# Designing a minibinder against a STAS domain protein

The target is a STAS domain-containing protein from Hyphomicrobiales.

Target sequence: MPRSTETECGPCTTAEREAALGEDMIAAAPPRPETHAVVIGHRTLPLVLTLMHRGCAAVAGLQLGTRAPDSEPADLAWIADPRTDAELHAAMEAACHRIGPQGRVVLDVTSLAQAGGLAAVQRLITAFGLSVASIGDSSLHLILVATRAPTMARAA

Starting binder sequence: MEAAEPYEFQGVPVQIFREDGVLRFAFRDADSEDEFEADFRSAPGEYVLKSRSSNSSRRLEAFVELFEEILERR

Computed backbone of the complex, before any changes:
Amino acid sequence: MPRSTETECGPCTTAEREAALGEDMIAAAPPRPETHAVVIGHRTLPLVLTLMHRGCAAVAGLQLGTRAPDSEPADLAWIADPRTDAELHAAMEAACHRIGPQGRVVLDVTSLAQAGGLAAVQRLITAFGLSVASIGDSSLHLILVATRAPTMARAA
Amino acid sequence: MEAAEPYEFQGVPVQIFREDGVLRFAFRDADSEDEFEADFRSAPGEYVLKSRSSNSSRRLEAFVELFEEILERR
């Protein structure tokens, strides 16, 4: 029976690339235990299972273009690899519909930043009422973390 | 409401309860009881996975592999 060794590492499989994205998104904003999350993107299952493995209580998978008005509120939304401005816009609508005042949105914007620049992505995020709290510096992925603007009242 | 279906996946005993649009997976042995739910009732292309009890990593891994197999056969 063959034994596994780590003498050489071949090309990454699709599952390995998707697991690497999940690790990068976790590192950017580690989920709390018992988090309720939604993953929005093209291939959601590997990321959903990553979050389940980290102890999230409930995780939804939602493909871009899907209507989901009856889903529960979420503490965390992941937006994975939108490729067009329209896809990002739809994903932001879905995420913002679900997250509460303390919710976080984690976005992999690698493809969009390469195609049209990061500033346009940040402007769209801000237009949805979110603030970009951090920008990840992974060698594989450009990951933004956004939160709702910290406004409890208009006391300023 | 459907009767439980006994099943064994990679040596892990599991009972599968089938409700309209919802699958529940119950893993039981002498040491613990864990349940997972896969809910497909929302919209096409949406599903919700839930854990209803404390999980061991072995049962979560078995659930992951079983769920992926079910999804690939759809």
């Amino acid at each position: 029976m063959p034994r596994s060794t780590e003498t050489e590492c071949g090309p990454c499989t699709t599952a390995e690339r998707e697991a690497a994205l999940g690790e990068d998104m976790i590192a950017a904003a580690p989920p709390r235990p018992e988090t309720h999350a939604v993953v929005i993107g093209h291939r959601t299952l590997p990321l959903v299972l990553t979050l389940m493995h980290r102890g999230c209580a409930a995780v939804a998978g939602l493909q871009l273009g899907t209507r989901a008005p009856d889903s529960e509120p979420a503490d965390l939304a992941w937006i994975a690899d939108p490729r067009t401005d329209a896809e990002l816009h739809a994903a932001m609508e879905a995420a913002c519909h679900r997250i509460g005042p303390q919710g976080r949105v984690v976005l992999d914007v690698t493809s969009l930043a390469q195609a049209g620049g990061l500033a346009a992505v940040q402007r769209l995020i801000t237009a949805f009422g979110l603030s970009v709290a951090s920008i990840g510096d992974s060698s594989l992925h450009l990951i933004l973390v956004a939160t709702r603007a910290p406004t409890m009242a208009r006391a300023a | 409401m459907e009767a439980a279906e006994p099943y064994e996946f990679q040596g892990v005993p599991v009972q599968i309860f089938r409700e309209d649009g919802v699958l529940r997976f119950a893993f039981r042995d002498a040491d613990s009881e864990d349940e997972f739910e896969a809910d497909f009732r929302s919209a096409p292309g949406e599903y919700v996975l839930k854990s209803r009890s404390s999980n061991s990593s072995r049962r979560l891994e078995a659930f992951v592999e079983l769920f992926e197999e079910i999804l690939e056969r759809r």

All structures and outcomes described here come from computational prediction, not from experiment.

## The binder's pairing strand and helix

Problem. Binder Pro44, in a loop, grazes target Thr66, while Lys50, on the strand that pairs with the target, lies against target Ala58 and forms a salt bridge with Glu72. How does P44K+K50L compare with the starting design, our first incumbent?

Solution. The variant is expected to be a weaker binder and is dropped. It has no reliable pose. Leucine cannot form the salt bridge, a plausible cost, but either substitution could be responsible.

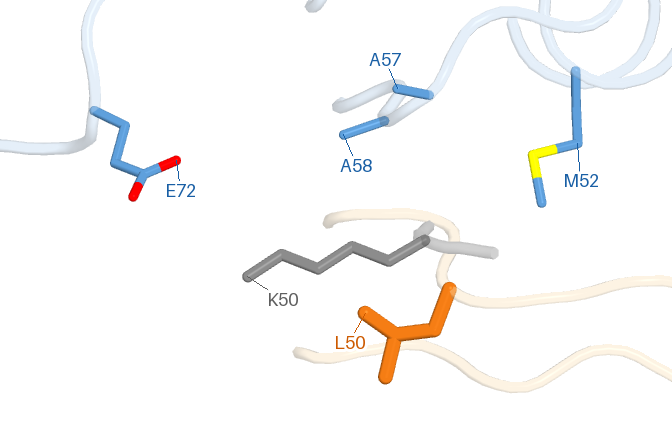
K50L near target Met52, Ala57, Ala58 and Glu72, with the old side chain gray, the new one orange and target residues blue. These views use one predicted model apiece and draw its polar contacts as dashes; the text goes by what most predictions agree on, which may be fewer bonds.

Problem. On the binder's helix, Leu60 rests on target Met52 and His53, and Glu68 on target Leu49. What does L60A+E68D do?

Solution. It is predicted to impair binding, and the incumbent stays. No dependable pose emerges. Shortening both side chains may reduce packing against the target's helix, though their effects are not separated here.

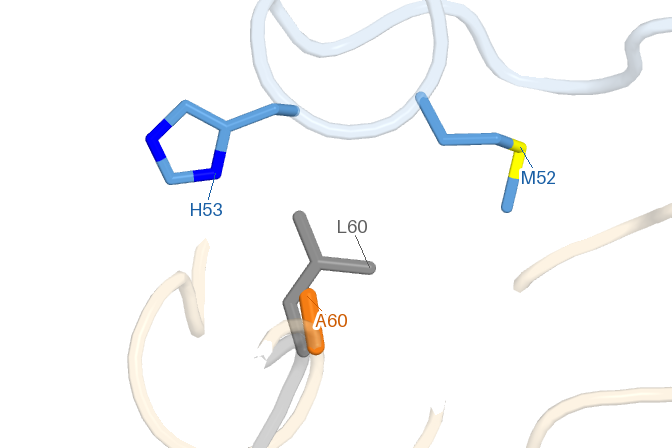
L60A beside target Met52 and His53, with the variant laid onto the earlier design's pose.

Problem. Binder Val48, on the pairing strand, touches target Ala60. What follows from V48I?

Solution. The substitution is predicted to be tolerated, with no clear gain, and is not kept. Isoleucine retains Ala60 and reaches target Glu72, while the binder's helix adds contacts with target Leu45 and Leu49. Both residues are β-branched and suit a strand, which may explain their equivalence.

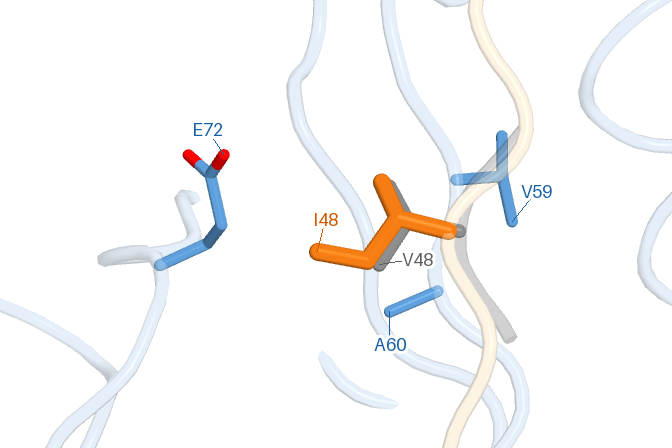
V48I with target Val59, Ala60 and Glu72.

Problem. Binder Leu49, on the same strand, packs against target Val48 and Met52 and makes a backbone hydrogen bond with Val59. How does L49A fare?

Solution. It is computed to be unfavorable and is discarded. The model cannot place this variant reliably. In this background, the hydrophobic packing that alanine gives up seems to matter.

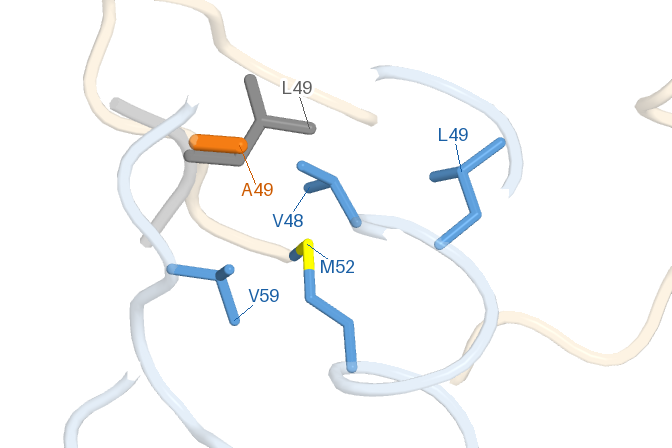
L49A among target Val48, Leu49, Met52 and Val59.

Problem. Phe67, on the binder's helix, leans on target Leu45. What is the effect of F67I?

Solution. This variant is expected to be a stronger binder and becomes the incumbent. Ile67 itself has no persistent target contact. Binder Arg41, Ser57 and Val64 gain target Pro69, His53 and Leu45, respectively, while binder Leu60 loses His53 and Val64 loses target Leu49. Removing the bulky ring may let the helix settle differently.

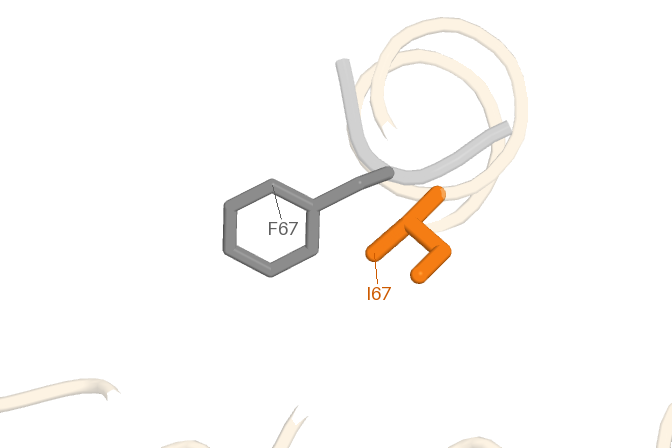
F67I, with the old binder laid onto the new pose and no target residue near enough to draw.

Problem. Binder Pro44 now rests on target Thr66, and binder Leu49 still meets target Val48, Met52 and Val59. What happens with P44T+L49A?

Solution. The pair is predicted to improve binding, and both substitutions are carried forward. Binder Thr44 touches target Pro69, and Ala49 keeps Met52 and the backbone bond to Val59. Binder Leu60, Val64 and Ile67 pick up target His53, Leu49 and Leu45, respectively, although the Arg41 and Ser57 contacts and a hydrogen bond from binder Tyr47 disappear. Since L49A alone was predicted to hurt earlier, its effect may depend on Ile67 or Thr44, and neither new substitution can take sole credit.

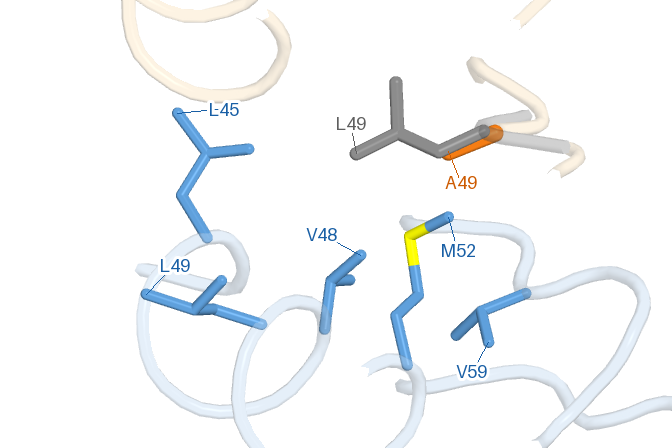
L49A with target Leu45, Val48, Leu49, Met52 and Val59.

## Along the pairing strand and its ends

Problem. Binder Ser51 ends the pairing strand with a backbone hydrogen bond to target Ala57. What does S51P do?

Solution. It is predicted to be severely damaging and is rejected. No credible pose is found. Proline lacks an amide hydrogen and restricts the backbone, so it probably disrupts strand pairing.

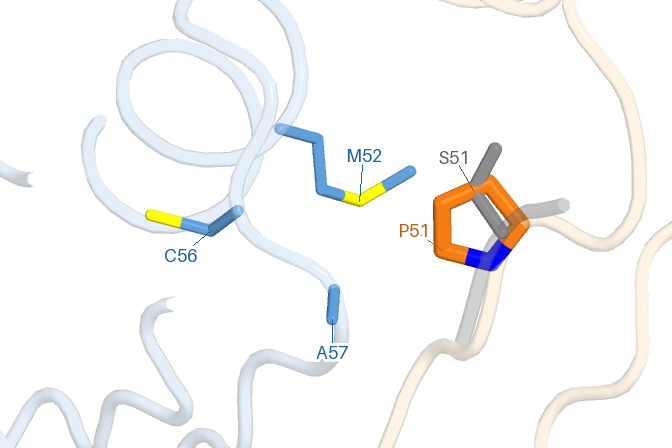
S51P near target Met52, Cys56 and Ala57.

Problem. Binder Arg52, in the following loop, makes no lasting target contact. How does R52Y compare?

Solution. A much weaker binder is expected, so the incumbent stands. Tyr52 only brushes target Met52. Binder Val48, Lys50 and Ser51 lose target Ala60, Ala58 and Ala57, while the strand's other end gains backbone bonds to target Gln63 and Thr66. The pairing appears to shift, suggesting that even a residue without contacts can influence the pose.

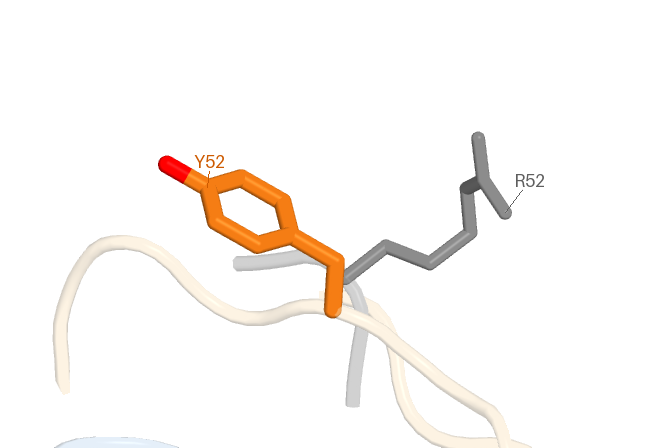
R52Y, with the old binder laid onto the new pose and no target residue within drawing range.

Problem. Binder Gly45 begins the pairing strand and lightly touches target Gly61. What comes of G45A?

Solution. The substitution is computed to be strongly unfavorable and is set aside. The pose becomes uncertain. This position may need a backbone conformation that favors glycine, or may lack room for a methyl group.

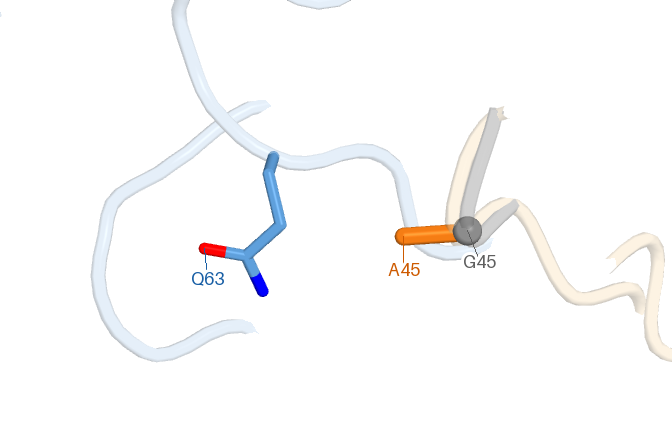
G45A beside target Gln63.

Problem. Binder Lys50 lies against target Ala58, and Phe63, on the binder's helix, against target Met52. What does K50Q+F63L do?

Solution. It is predicted to impair binding sharply and is not adopted. No trustworthy pose results. Losing either the positive charge near target Glu72 or the ring over Met52 could be the cause.

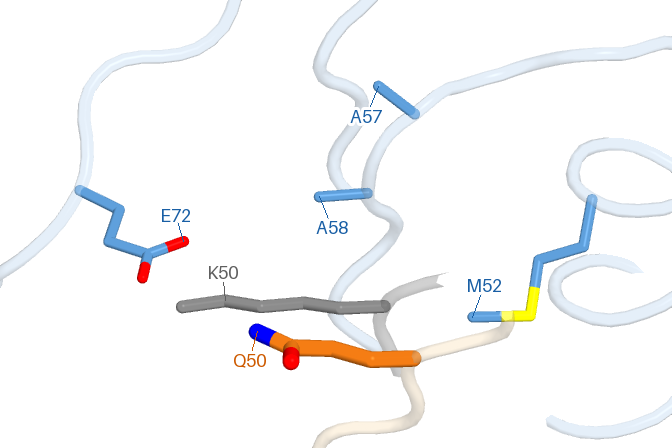
K50Q with target Met52, Ala57, Ala58 and Glu72.

## The helix face and the polar contacts

Problem. Binder Leu60 now spans Leu49, Met52 and His53 on the target's helix. How does L60M fare?

Solution. The variant is expected to be a far weaker binder, and leucine stays. The model finds no convincing pose. Methionine is hydrophobic too, but it is unbranched and more flexible, so shape probably matters here.

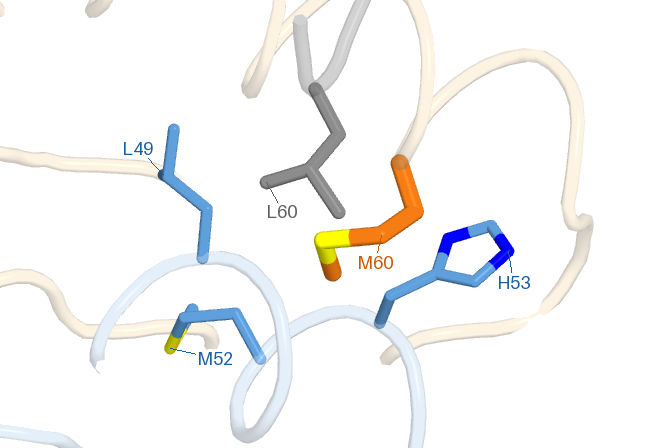
L60M facing target Leu49, Met52 and His53.

Problem. Binder Ala26, on another strand, has no stable target contact. Binder Glu46, on the pairing strand, packs against target Leu62, hydrogen-bonds to Ser71 and forms a salt bridge with Arg98. What about A26L+E46F?

Solution. The pair is computed to be highly unfavorable and is dropped. It cannot be placed with confidence. Phenylalanine can make neither polar interaction, though Leu26 might also disturb the binder's fold.

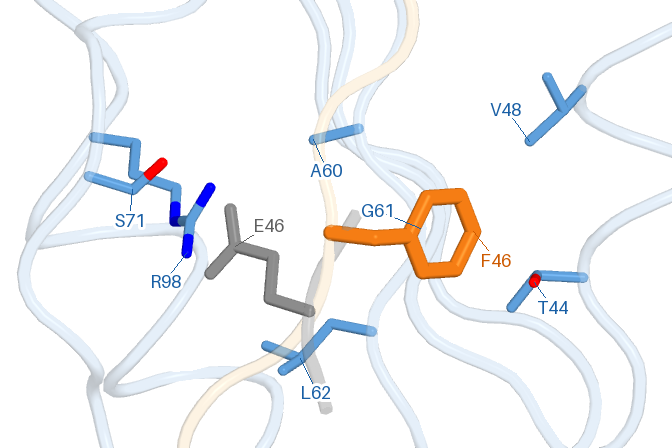
E46F near target Leu62, Ser71 and Arg98, with the variant laid onto the earlier design's pose.

Problem. Binder Arg41, on the strand preceding the pairing strand, just grazes target Asp70. What is the effect of R41Y?

Solution. It is predicted to be advantageous, and this variant takes over as the incumbent. Tyr41 makes no consistent target contact, so the contacts do not explain the gain.

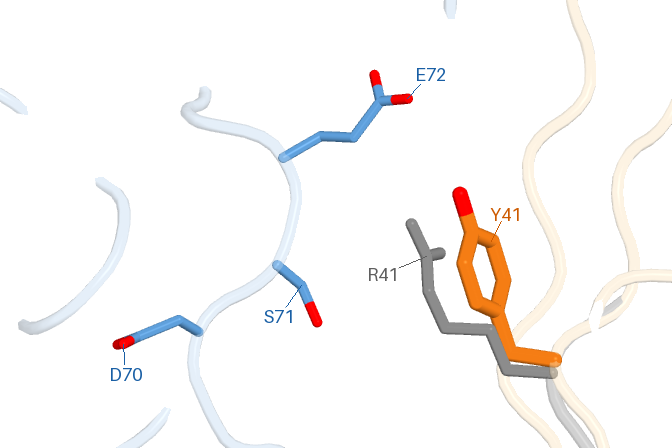
R41Y near target Asp70, Ser71 and Glu72.

Problem. Binder Ser51 still bonds through its backbone to target Ala57. How does S51P fare with Tyr41 present?

Solution. Once again a far weaker binder is expected, and serine is retained. The pose is again unreliable, consistent with proline interrupting the pairing in either background.

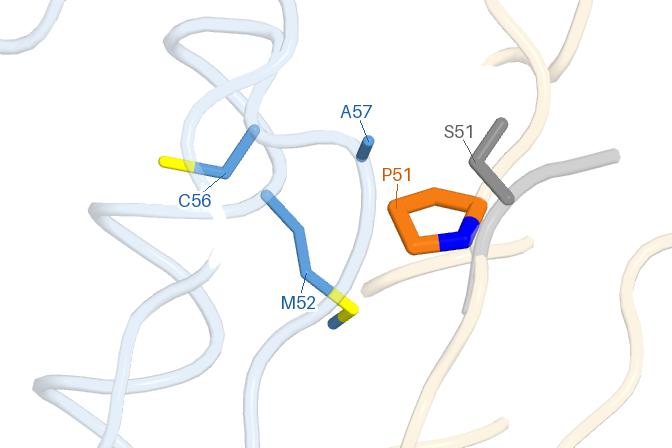
S51P beside target Met52, Cys56 and Ala57.

Problem. Glu68, on the binder's helix, now touches target Leu45. What does E68L do?

Solution. It is predicted to be very damaging and is not kept. Leu68 holds no steady contact. Binder Tyr47, Ala49 and Leu60 lose their packing on target Leu45, Met52 and His53, respectively, despite new contacts from binder Glu46, Ser57 and Glu65. This position may prefer a polar side chain, even beside a hydrophobic partner.

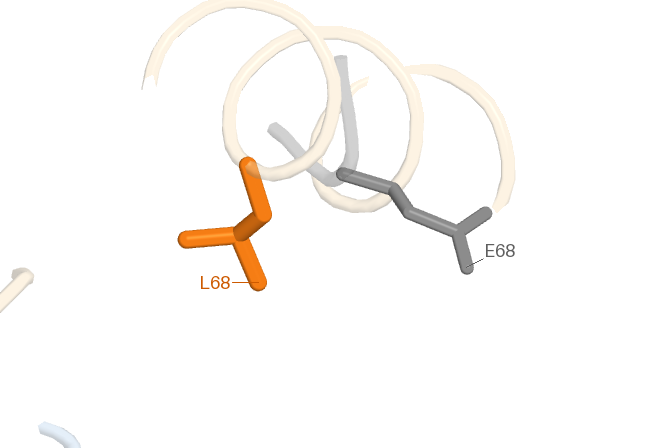
E68L, with the old binder laid onto the new pose and no target residue close enough to show.

Problem. Starting again from binder Glu68 against target Leu45, what does E68D do?

Solution. The change is computed to be neutral, leaving the incumbent in place. Aspartate keeps the Leu45 contact, so acidic character seems to matter more than length. This also hints that L60A caused the predicted loss in L60A+E68D, although the background differs.

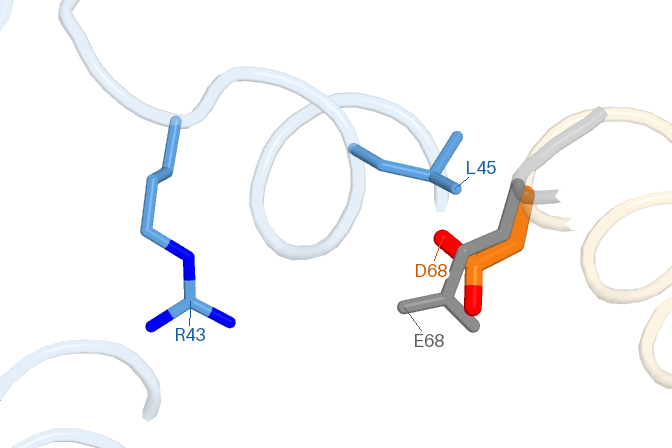
E68D with target Arg43 and Leu45.

Problem. Binder Leu60 still contacts target Leu49, Met52 and His53. How does L60Y compare?

Solution. It is predicted to impair binding and is discarded. Tyr60 retains only His53, and binder Val64 loses target Leu45. The large ring probably fits poorly between the two helices.

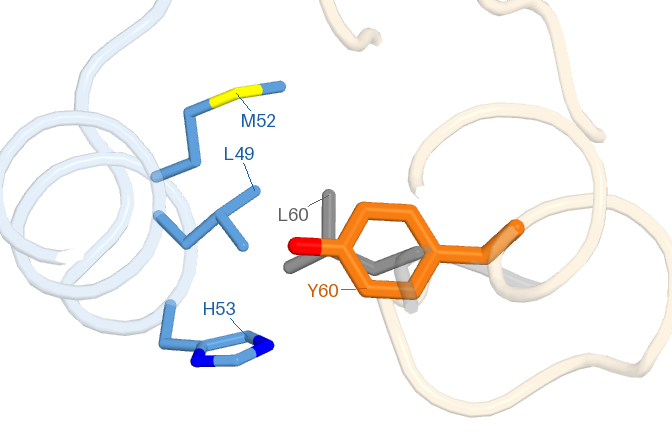
L60Y against target Leu49, Met52 and His53.

Problem. Binder Glu46 engages target Leu62, Ser71 and Arg98, and binder Leu60 covers target Leu49, Met52 and His53. What happens with E46A+L60Y?

Solution. A much weaker binder is expected, and the incumbent remains. Ala46 merely skims target Gly61 and Leu62, Tyr60 skims target Leu49 and Met52, and binder Val64 again loses Leu45. The predicted loss exceeds that of L60Y alone, which suggests that Glu46's salt bridge and hydrogen bond contribute.

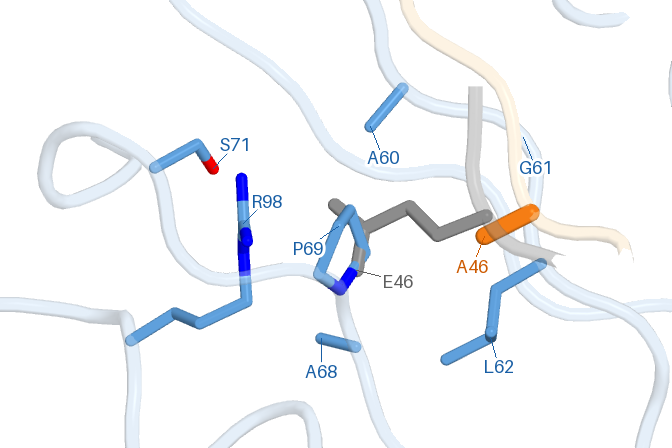
E46A near target Gly61, Leu62, Ser71 and Arg98.

## The whole interface

The best design carries R41Y+P44T+L49A+F67I. It has a confidently modelled interface and is expected to be a far stronger binder than the starting design.

Final binder sequence: MEAAEPYEFQGVPVQIFREDGVLRFAFRDADSEDEFEADFYSATGEYVAKSRSSNSSRRLEAFVELIEEILERR

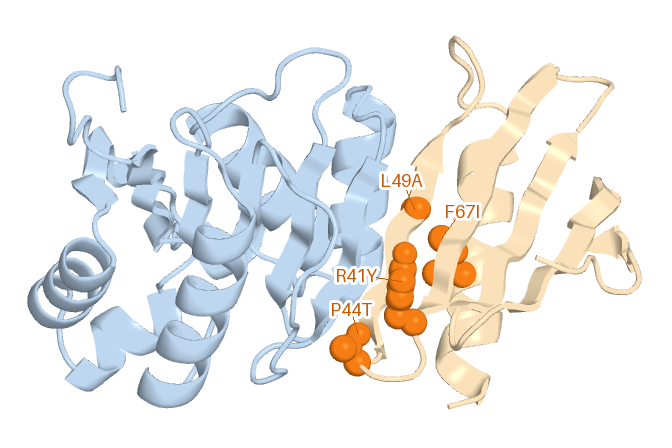
The final complex, with the target pale blue, the binder pale orange and side chains that differ from the start as orange spheres.

The predictions favor a binder that pairs a strand with the target, using the backbones of binder Tyr47, Ala49 and Ser51 to bond with target Gly61, Val59 and Ala57. Tyr47, never varied here, also packs against target Leu45 and Val48 and hydrogen-bonds to target Thr44. Along this strand they favor glycine at binder position 45, glutamate at 46 for target Ser71 and Arg98, and valine or isoleucine at 48. Lys50 complements target Glu72, although it was only ever changed alongside another residue.

The target's helix calls for well-fitted hydrophobic side chains: leucine at binder position 60, Phe36 and Phe63 over target Met52, and Val64 and Ile67 against target Leu45. Either acidic residue serves at binder position 68. Ala49 is favored only in the company of Thr44 and Ile67, and Tyr41 is favored without an evident contact.

The predictions argue against proline at binder position 51, alanine at 45, tyrosine at 52, methionine or tyrosine at 60, leucine at 68 and, less directly, removing the charge at 46.